Scientist: The target is ribosome hibernation promoting factor from Planctomycetota: MRVQITAKHVDMTDEIRDYAEERGEKLGRFYDRITAVDVVLTRDGNDYGAEMICHGTRGQKLMAKLSHEDLFAAIDLVTDKMERQVTKLKEKVRGHHARETPKLSAGVELPSPDQEQYGEDWL

The starting nanobody, numbered sequentially along its chain, is: QVQLVESGGGLVQPGGSLRLSCAASGSTSNIVMWGWYRQAPGEQRESVASMLIYGKINYADSVKGRFTISRDNAKNTVALQMNSLKPEDTAVYYCHAALEINDRVKSYWGQGTQVTVSS

Here is the predicted structure of the unmutated complex.
């Protein structure tokens, strides 16, 4: 699994790079079907943007983004947002033989097609 | 869009304990992170503890093992249990909440509560 950190208008220190890399690597330990994680850090005025893109073994793509005034907090929060998406994907794959869960008020769309199509069926 | 109100500060002897509490009102459903920060005179505000809404907790190294952050989702409150207090813990303590709306996260702060650790 590869983790790549890109900065746009952010002074990329070793501290920032190491922090973002650790968070991206955590996702690979969390779900072994992730092949690459891209983290894009930006600055626009008073805010920092953090975007995280996870690539799956079958070409799946999950994306999370947000902005916040504190860069390290933005990295933590975007990682947490991605983990929630990955958790929903993992639970759908594992639970397709389980008793139907209580109805949810809304479905979740996944960003890319998958040959297994588990993401398109979860509601 | 949230108001945060801290309570529980005061004067305590070294080795003592205090429990801070923070109540949130307003648009609380958008909270994605809780935190406690502190600021001593002439210093910058520093993070003491943070809690992501789905459970990850971080502490500053100087308070690990002595301080515990917790929350009550039903009451929209967060607390900081402070044990084994030291004079260097003397500061104004601020409750913090981060709210996410349309992929933007904005910080909200309480007014602060004074904690003084002195014999």
């Amino acid at each position: 699994m590869r983790v790549q950190i890109t900065a746009k208008h952010v002074d990329m220190t070793d501290e920032i790079r190491d922090y973002a890399e650790e968070r991206g690597e955590k996702l690979g330990r969390f779900y072994d079907r992730i092949t690459a994680v891209d983290v894009v850090l930006t600055r626009d005025g008073n805010d920092y943007g953090a975007e995280m893109i996870c690539h799956g073994t079958r070409g799946q793509k999950l994306m999370a983004k947000l902005s916040h005034e504190d860069l390290f907090a933005a990295i933590d929060l975007v990682t947490d947002k991605m983990e929630r998406q990955v958790t929903k994907l993992k639970e759908k794959v594992r639970g397709h033989h389980a008793r139907e869960t209580p109805k949810l008020s809304a479905g979740v769309e996944l960003p890319s097609p998958d040959q297994e199509q588990y993401g398109e069926d979860w509601l | 869009q949230v108001q945060l109100v801290e309570s529980g500060g005061g004067l305590v002897q070294p080795g003592g304990s205090l429990r801070l509490s923070c109540a949130a009102s307003g648009s609380t459903s958008n909270i994605v992170m809780w935190g406690w920060y502190r600021q001593a005179p002439g210093e910058q505000r520093e993070s003491v503890a943070s809690m992501l809404i789905y459970g990850k907790i971080n502490y500053a190294d100087s308070v690990k093992g002595r301080f515990t952050i917790s929350r009550d989702n039903a009451k929209n409150t967060v607390a900081l249990q402070m044990n084994s207090l030291k004079p260097e813990d003397t500061a104004v303590y601020y409750c913090h909440a981060a709210l996410e709306i349309n992929d933007r996260v904005k910080s909200y702060w309480g007014q602060g509560t004074q904690v003084t650790v002195s014999s």

Colleague: Every structure and binding effect here is computed, not measured.

Scientist: What does Ser107Lys, in the binder's CDR3, do in the first round?

Colleague: Predicted binding is weaker. Ser107 hydrogen-bonds to the target's Glu69, and although lysine might seem a good partner for that acid, the variant has no reliable docking position. The short hydroxyl side chain may fit better. The starting design remains the baseline.

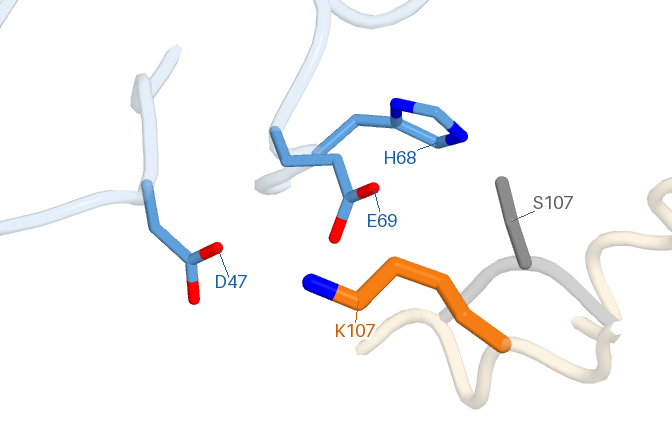
Ser107Lys, with the old side chain gray, the new one orange, and target residues Asp47, His68 and Glu69 blue. The close-ups each come from a single predicted structure, whose polar contacts are dashed; only those that persist from model to model count as bonds in the text.

Scientist: How about Leu52Ser+Asp103Asn, in CDR2 and CDR3?

Colleague: Predicted affinity decreases, so neither edit is kept. Leu52 rests against the target's Leu77 and Asp80. Asp103 touches target Lys65, pairs backbones with Ser67 and forms a salt bridge with Lys81. The variant cannot be placed with confidence, and either the smaller side chain or the missing charge could be responsible.

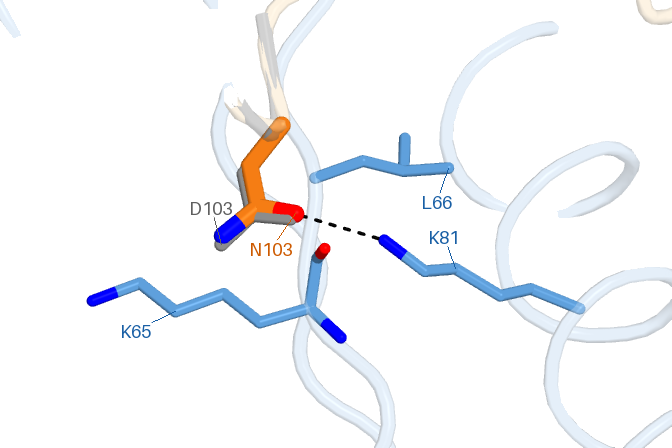
Asp103Asn beside target residues Lys65, Leu66 and Lys81.

Scientist: And Ile53Leu, in CDR2?

Colleague: Predicted binding is stronger, making this the baseline. Ile53 has no consistent contact, whereas leucine grazes Asp80 on a target helix as the binder shifts. So light a touch explains little, but moving the side chain's branch away from the backbone may help the loop settle.

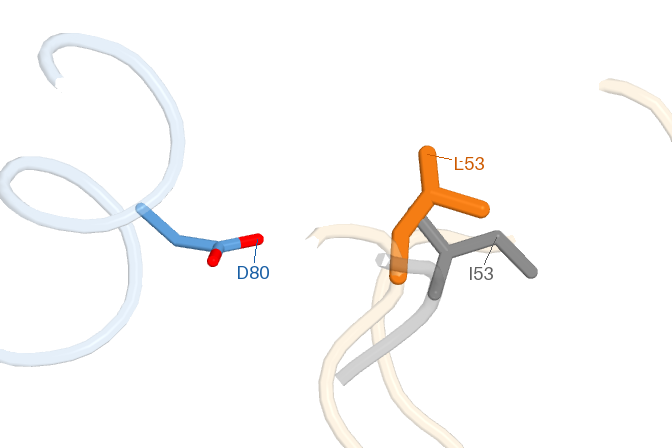
Ile53Leu near target Asp80, with the old binder overlaid on the new pose.

Scientist: What comes of Asp103Glu, in CDR3?

Colleague: Predicted affinity increases, and the edit carries forward. The longer acid keeps the contact with target Lys65 and the backbone pairing with Ser67, but gives up the Lys81 salt bridge. The binder repositions, and its Leu53 backbone gains a hydrogen bond to target Asp80, which may outweigh that loss.

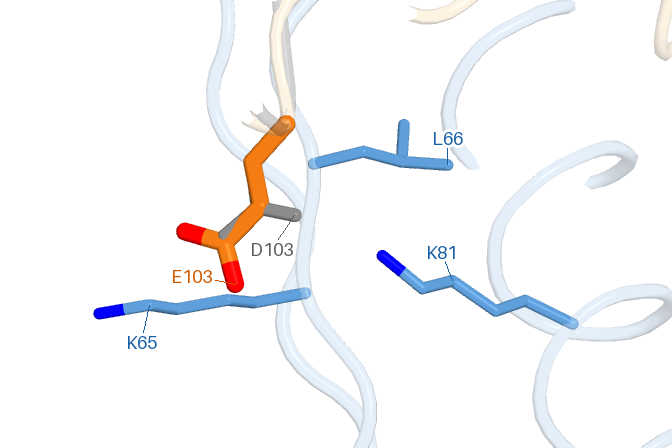
Asp103Glu with the target's Lys65, Leu66 and Lys81.

Scientist: The next round is Met33Arg+Arg104Tyr, in CDR1 and CDR3. How does it fare?

Colleague: It is less likely to bind, by the model, and the baseline stays. Arginine at 33 lies against target Leu77, as methionine does. Tyr104 replaces a salt bridge to target Asp47 with a hydrogen bond, and leans on Asp47 and Ser67. Losing the charge pair or putting a charge beside leucine could each be costly.

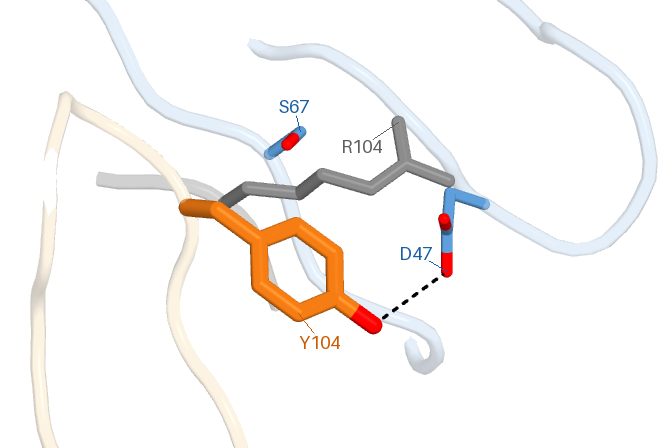
Arg104Tyr alongside target Asp47 and Ser67.

Scientist: What about Tyr54Val, in CDR2?

Colleague: This gives stronger predicted binding and a new baseline. Tyrosine spreads over the target's Glu83, Arg84 and Thr87 and hydrogen-bonds to the Arg84 backbone. In a shifted pose, valine sits against Asp80, Glu83 and Arg84, and its own backbone bonds to Asp80. A compact residue seems to let the loop engage that acid better, though binder Glu103 loses touch with target Lys65.

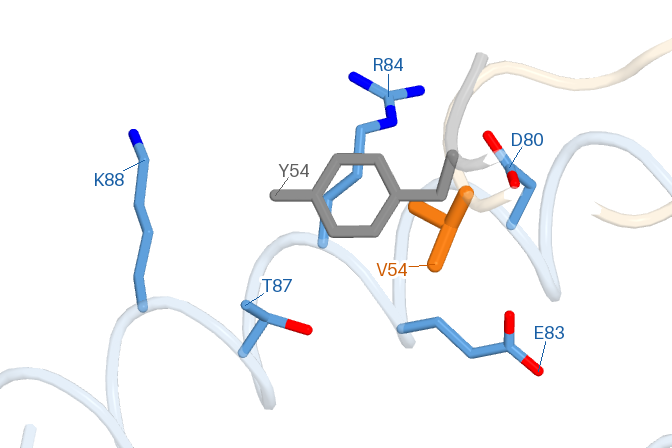
Tyr54Val among target residues Asp80, Glu83, Arg84, Thr87 and Lys88.

Scientist: What happens with Val105Ala, in CDR3?

Colleague: Predicted affinity decreases, so valine stays. It nestles against the target's Leu66, His68 and Leu77. Alanine keeps the backbone pairing with target Ser67 but loses Leu77 and a backbone hydrogen bond to His68. The binder's Leu52 also leaves Leu77, suggesting that this hydrophobic patch is now poorly covered.

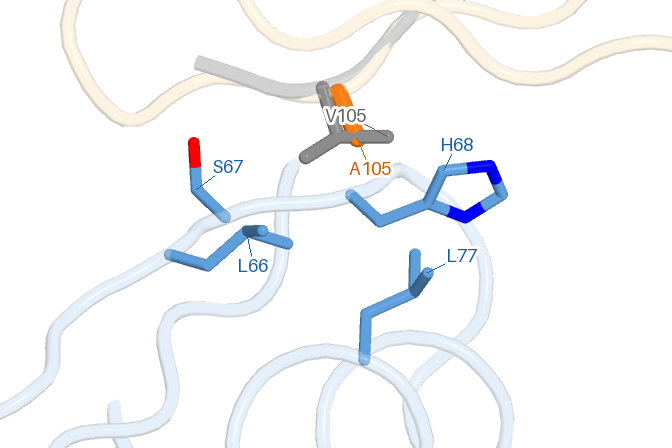
Val105Ala with target Leu66, Ser67, His68 and Leu77, the old binder superimposed on the new pose.

Scientist: And Ala98Val+Val105Ala, both in CDR3?

Colleague: Predicted binding is about the same, and the baseline holds. Ala98 has no regular partner, but Val98 reaches target Leu77, while Ala105 gives up Leu77 and Leu66. Since Val105Ala alone is unfavorable, the added bulk at 98 appears to compensate for the bulk removed at 105.

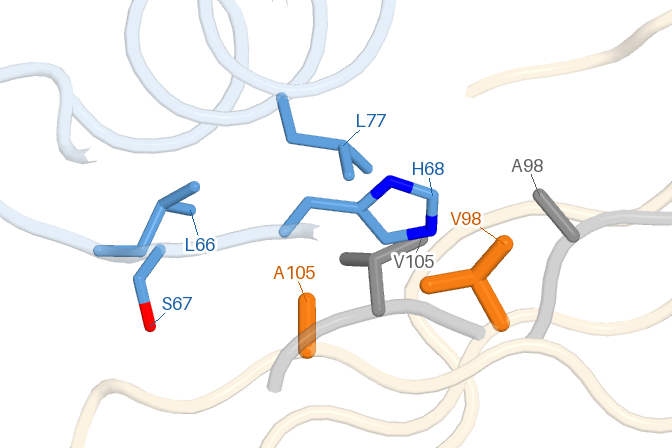
Ala98Val+Val105Ala near the target's Leu66, Ser67, His68 and Leu77.

Scientist: Then what does Ala98Val do alone?

Colleague: Predicted binding is far weaker, and the edit is dropped. No trustworthy pose emerges, so contacts cannot show why. One inference is that positions 98 and 105 share limited room near target Leu77, where a valine at either fits but valines at both crowd the loop.

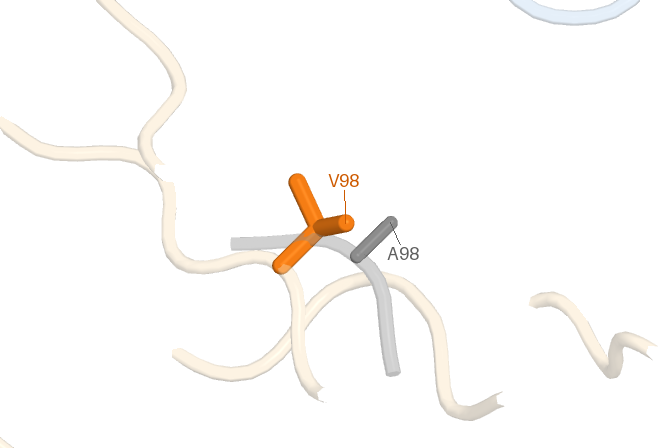
Ala98Val, with no target residue near enough to draw.

Scientist: How does Ala98Val+Ser107Asn turn out?

Colleague: By the model, it is much less likely to bind, so both edits are set aside. In the baseline, Ser107 only brushes target His68 and Glu69, and the variant has no dependable placement. Asparagine evidently fails to rescue Val98, but its own effect is unclear.

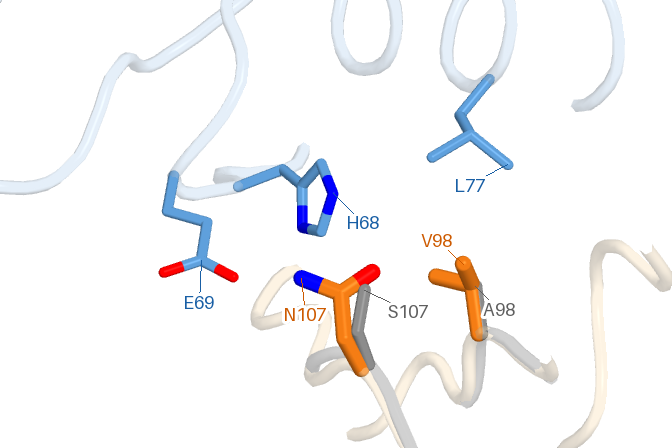
Ala98Val+Ser107Asn overlaid on the earlier design's pose, with target His68, Glu69 and Leu77.

Scientist: What about Leu53Asn+Lys106Ala, in CDR2 and CDR3?

Colleague: Predicted affinity decreases sharply, leaving the baseline as it is. Leu53 lies against target Arg84 and bonds through its backbone to Asp80, while Lys106 merely skims target His68. The variant's pose is uncertain. Leucine has more contact to lose, making it the likelier cause, but this round doesn't separate the edits.

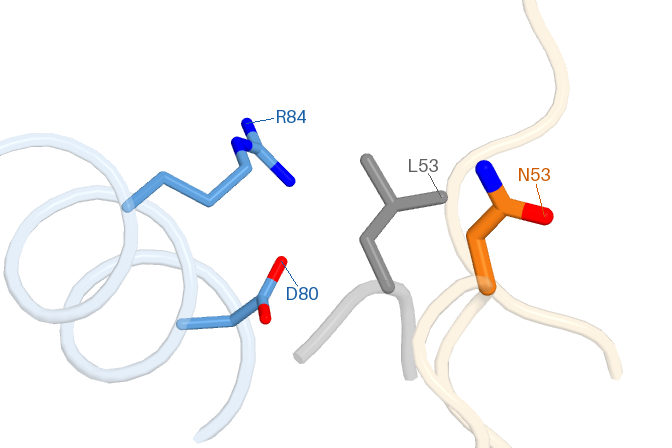
Leu53Asn next to target Asp80 and Arg84.

Scientist: What does Glu103Asp, a return to the starting residue, do?

Colleague: It weakens predicted binding, so glutamate stays. Aspartate regains the salt bridge with target Lys81 and the contact with Lys65, yet the binder's Leu53 loses its backbone bond to target Asp80. This mirrors the earlier swap and again suggests that the bond matters more than this salt bridge.

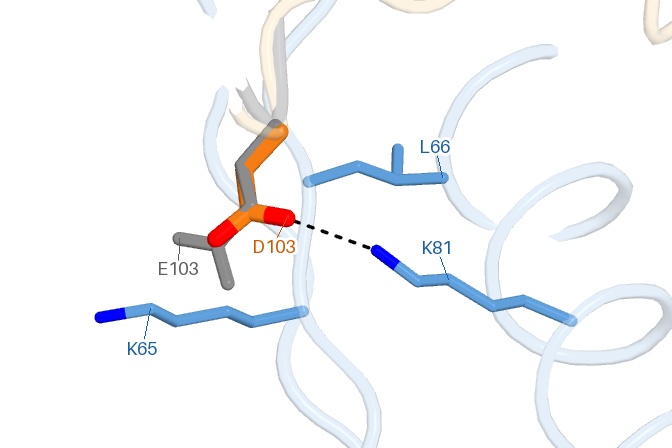
Glu103Asp beside the target's Lys65, Leu66 and Lys81.

Scientist: And Leu53Ile, another return?

Colleague: Predicted binding is much weaker, and leucine is retained. Isoleucine still meets target Arg84, but the backbone hydrogen bond to Asp80 disappears. The two side chains are equal in size and similarly hydrophobic, so shape is the probable cause: branching next to the backbone may hinder that bond here.

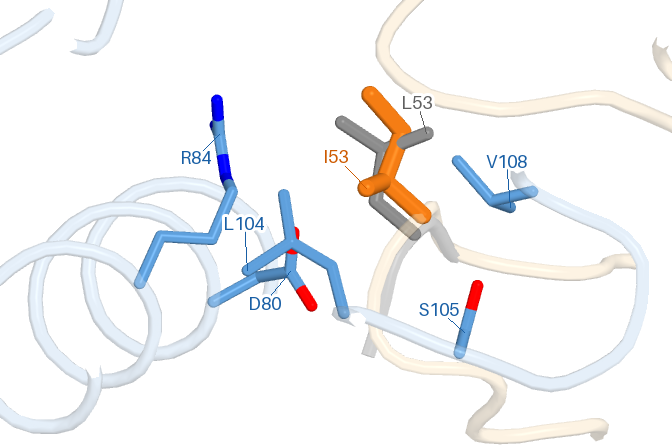
Leu53Ile, with the old binder overlaid on the new pose, and target residues Asp80, Arg84, Leu104, Ser105 and Val108.

Scientist: How does Val54Thr+Glu103Asn fare?

Colleague: Predicted affinity increases, and both edits join the baseline. Threonine, shaped much like valine, keeps its contacts and adds a side-chain hydrogen bond to target Asp80. Asn103 keeps the backbone pairing with target Ser67, touches Lys65 and hydrogen-bonds to Lys81. As the pose adjusts, the binder's Lys56 also moves away from the target's similarly charged Arg23. Any of these could help, so neither edit takes sole credit.

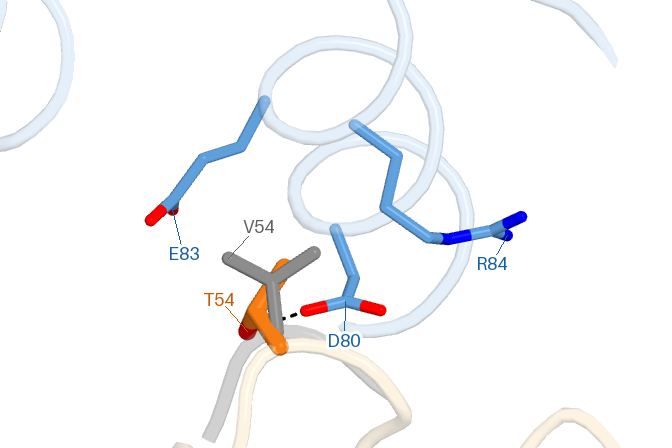
Val54Thr with target residues Asp80, Glu83 and Arg84.

Scientist: What comes of Lys106Leu, in CDR3?

Colleague: Predicted affinity is essentially unchanged, and the baseline keeps lysine. Either residue makes only glancing contact with target His68, which probably explains why exchanging a charged side chain for a hydrophobic one matters so little.

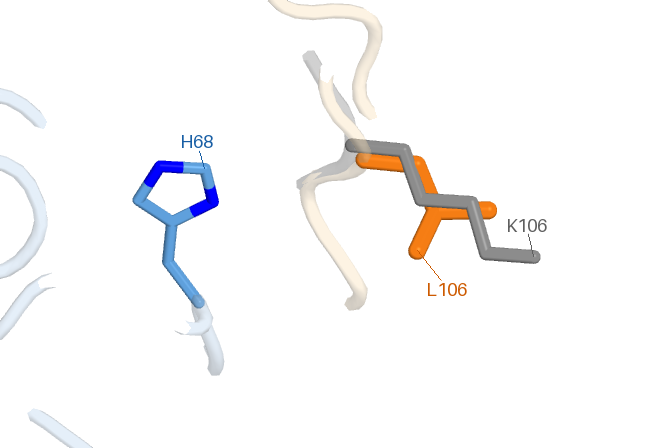
Lys106Leu near the target's His68.

Scientist: And Arg104Thr, in the same loop?

Colleague: The model makes it less likely to bind, so arginine stays. The salt bridge to target Asp47 vanishes, and threonine finds no lasting partner. The binder shifts, and its Asn103 and Val105 lose their backbone pairing with target Ser67. A new hydrogen bond from binder Tyr37 to target Asp70 apparently cannot compensate. Arginine may help hold CDR3 against the target's strand.

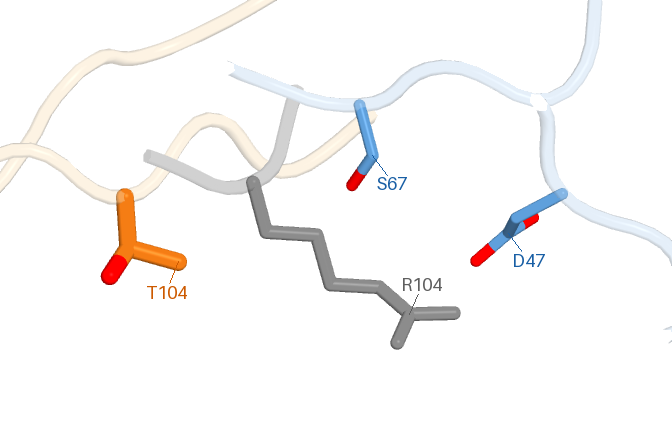
Arg104Thr beside target Asp47 and Ser67.

Scientist: Which design is best overall?

Colleague: The one carrying Ile53Leu+Tyr54Thr+Asp103Asn. Its predicted binding is far stronger than the starting design's, and its interface is modelled with confidence. Its sequence is: QVQLVESGGGLVQPGGSLRLSCAASGSTSNIVMWGWYRQAPGEQRESVASMLLTGKINYADSVKGRFTISRDNAKNTVALQMNSLKPEDTAVYYCHAALEINNRVKSYWGQGTQVTVSS

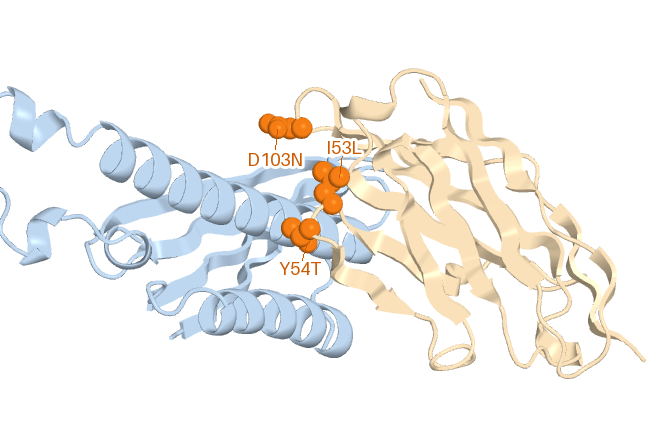
The whole final complex, with the target pale blue, the binder pale orange and side chains that differ from the start as orange spheres.

Scientist: So what does this target want from a binder?

Colleague: The predictions favor a CDR2 whose backbone hydrogen-bonds to Asp80 on the target's helix. That goes with leucine at binder position 53 and a compact residue at 54, where threonine can also bond through its hydroxyl.

They also favor a CDR3 that pairs backbones with target Ser67 through positions 103 and 105, while binder Arg104 and Glu100 form salt bridges with target Asp47 and Lys81, respectively. At 103, glutamate does better than aspartate, and asparagine does well alongside Thr54. The target's Leu77 is best given hydrophobic cover, here from the binder's Val32, Met33 and Val105.

On the binder, the predictions argue against isoleucine at 53, replacing Arg104, lysine at 107, shrinking Val105 without compensation, and valine at both 98 and 105. They also disfavor gaining a salt bridge at the cost of a backbone bond to the target's Asp80.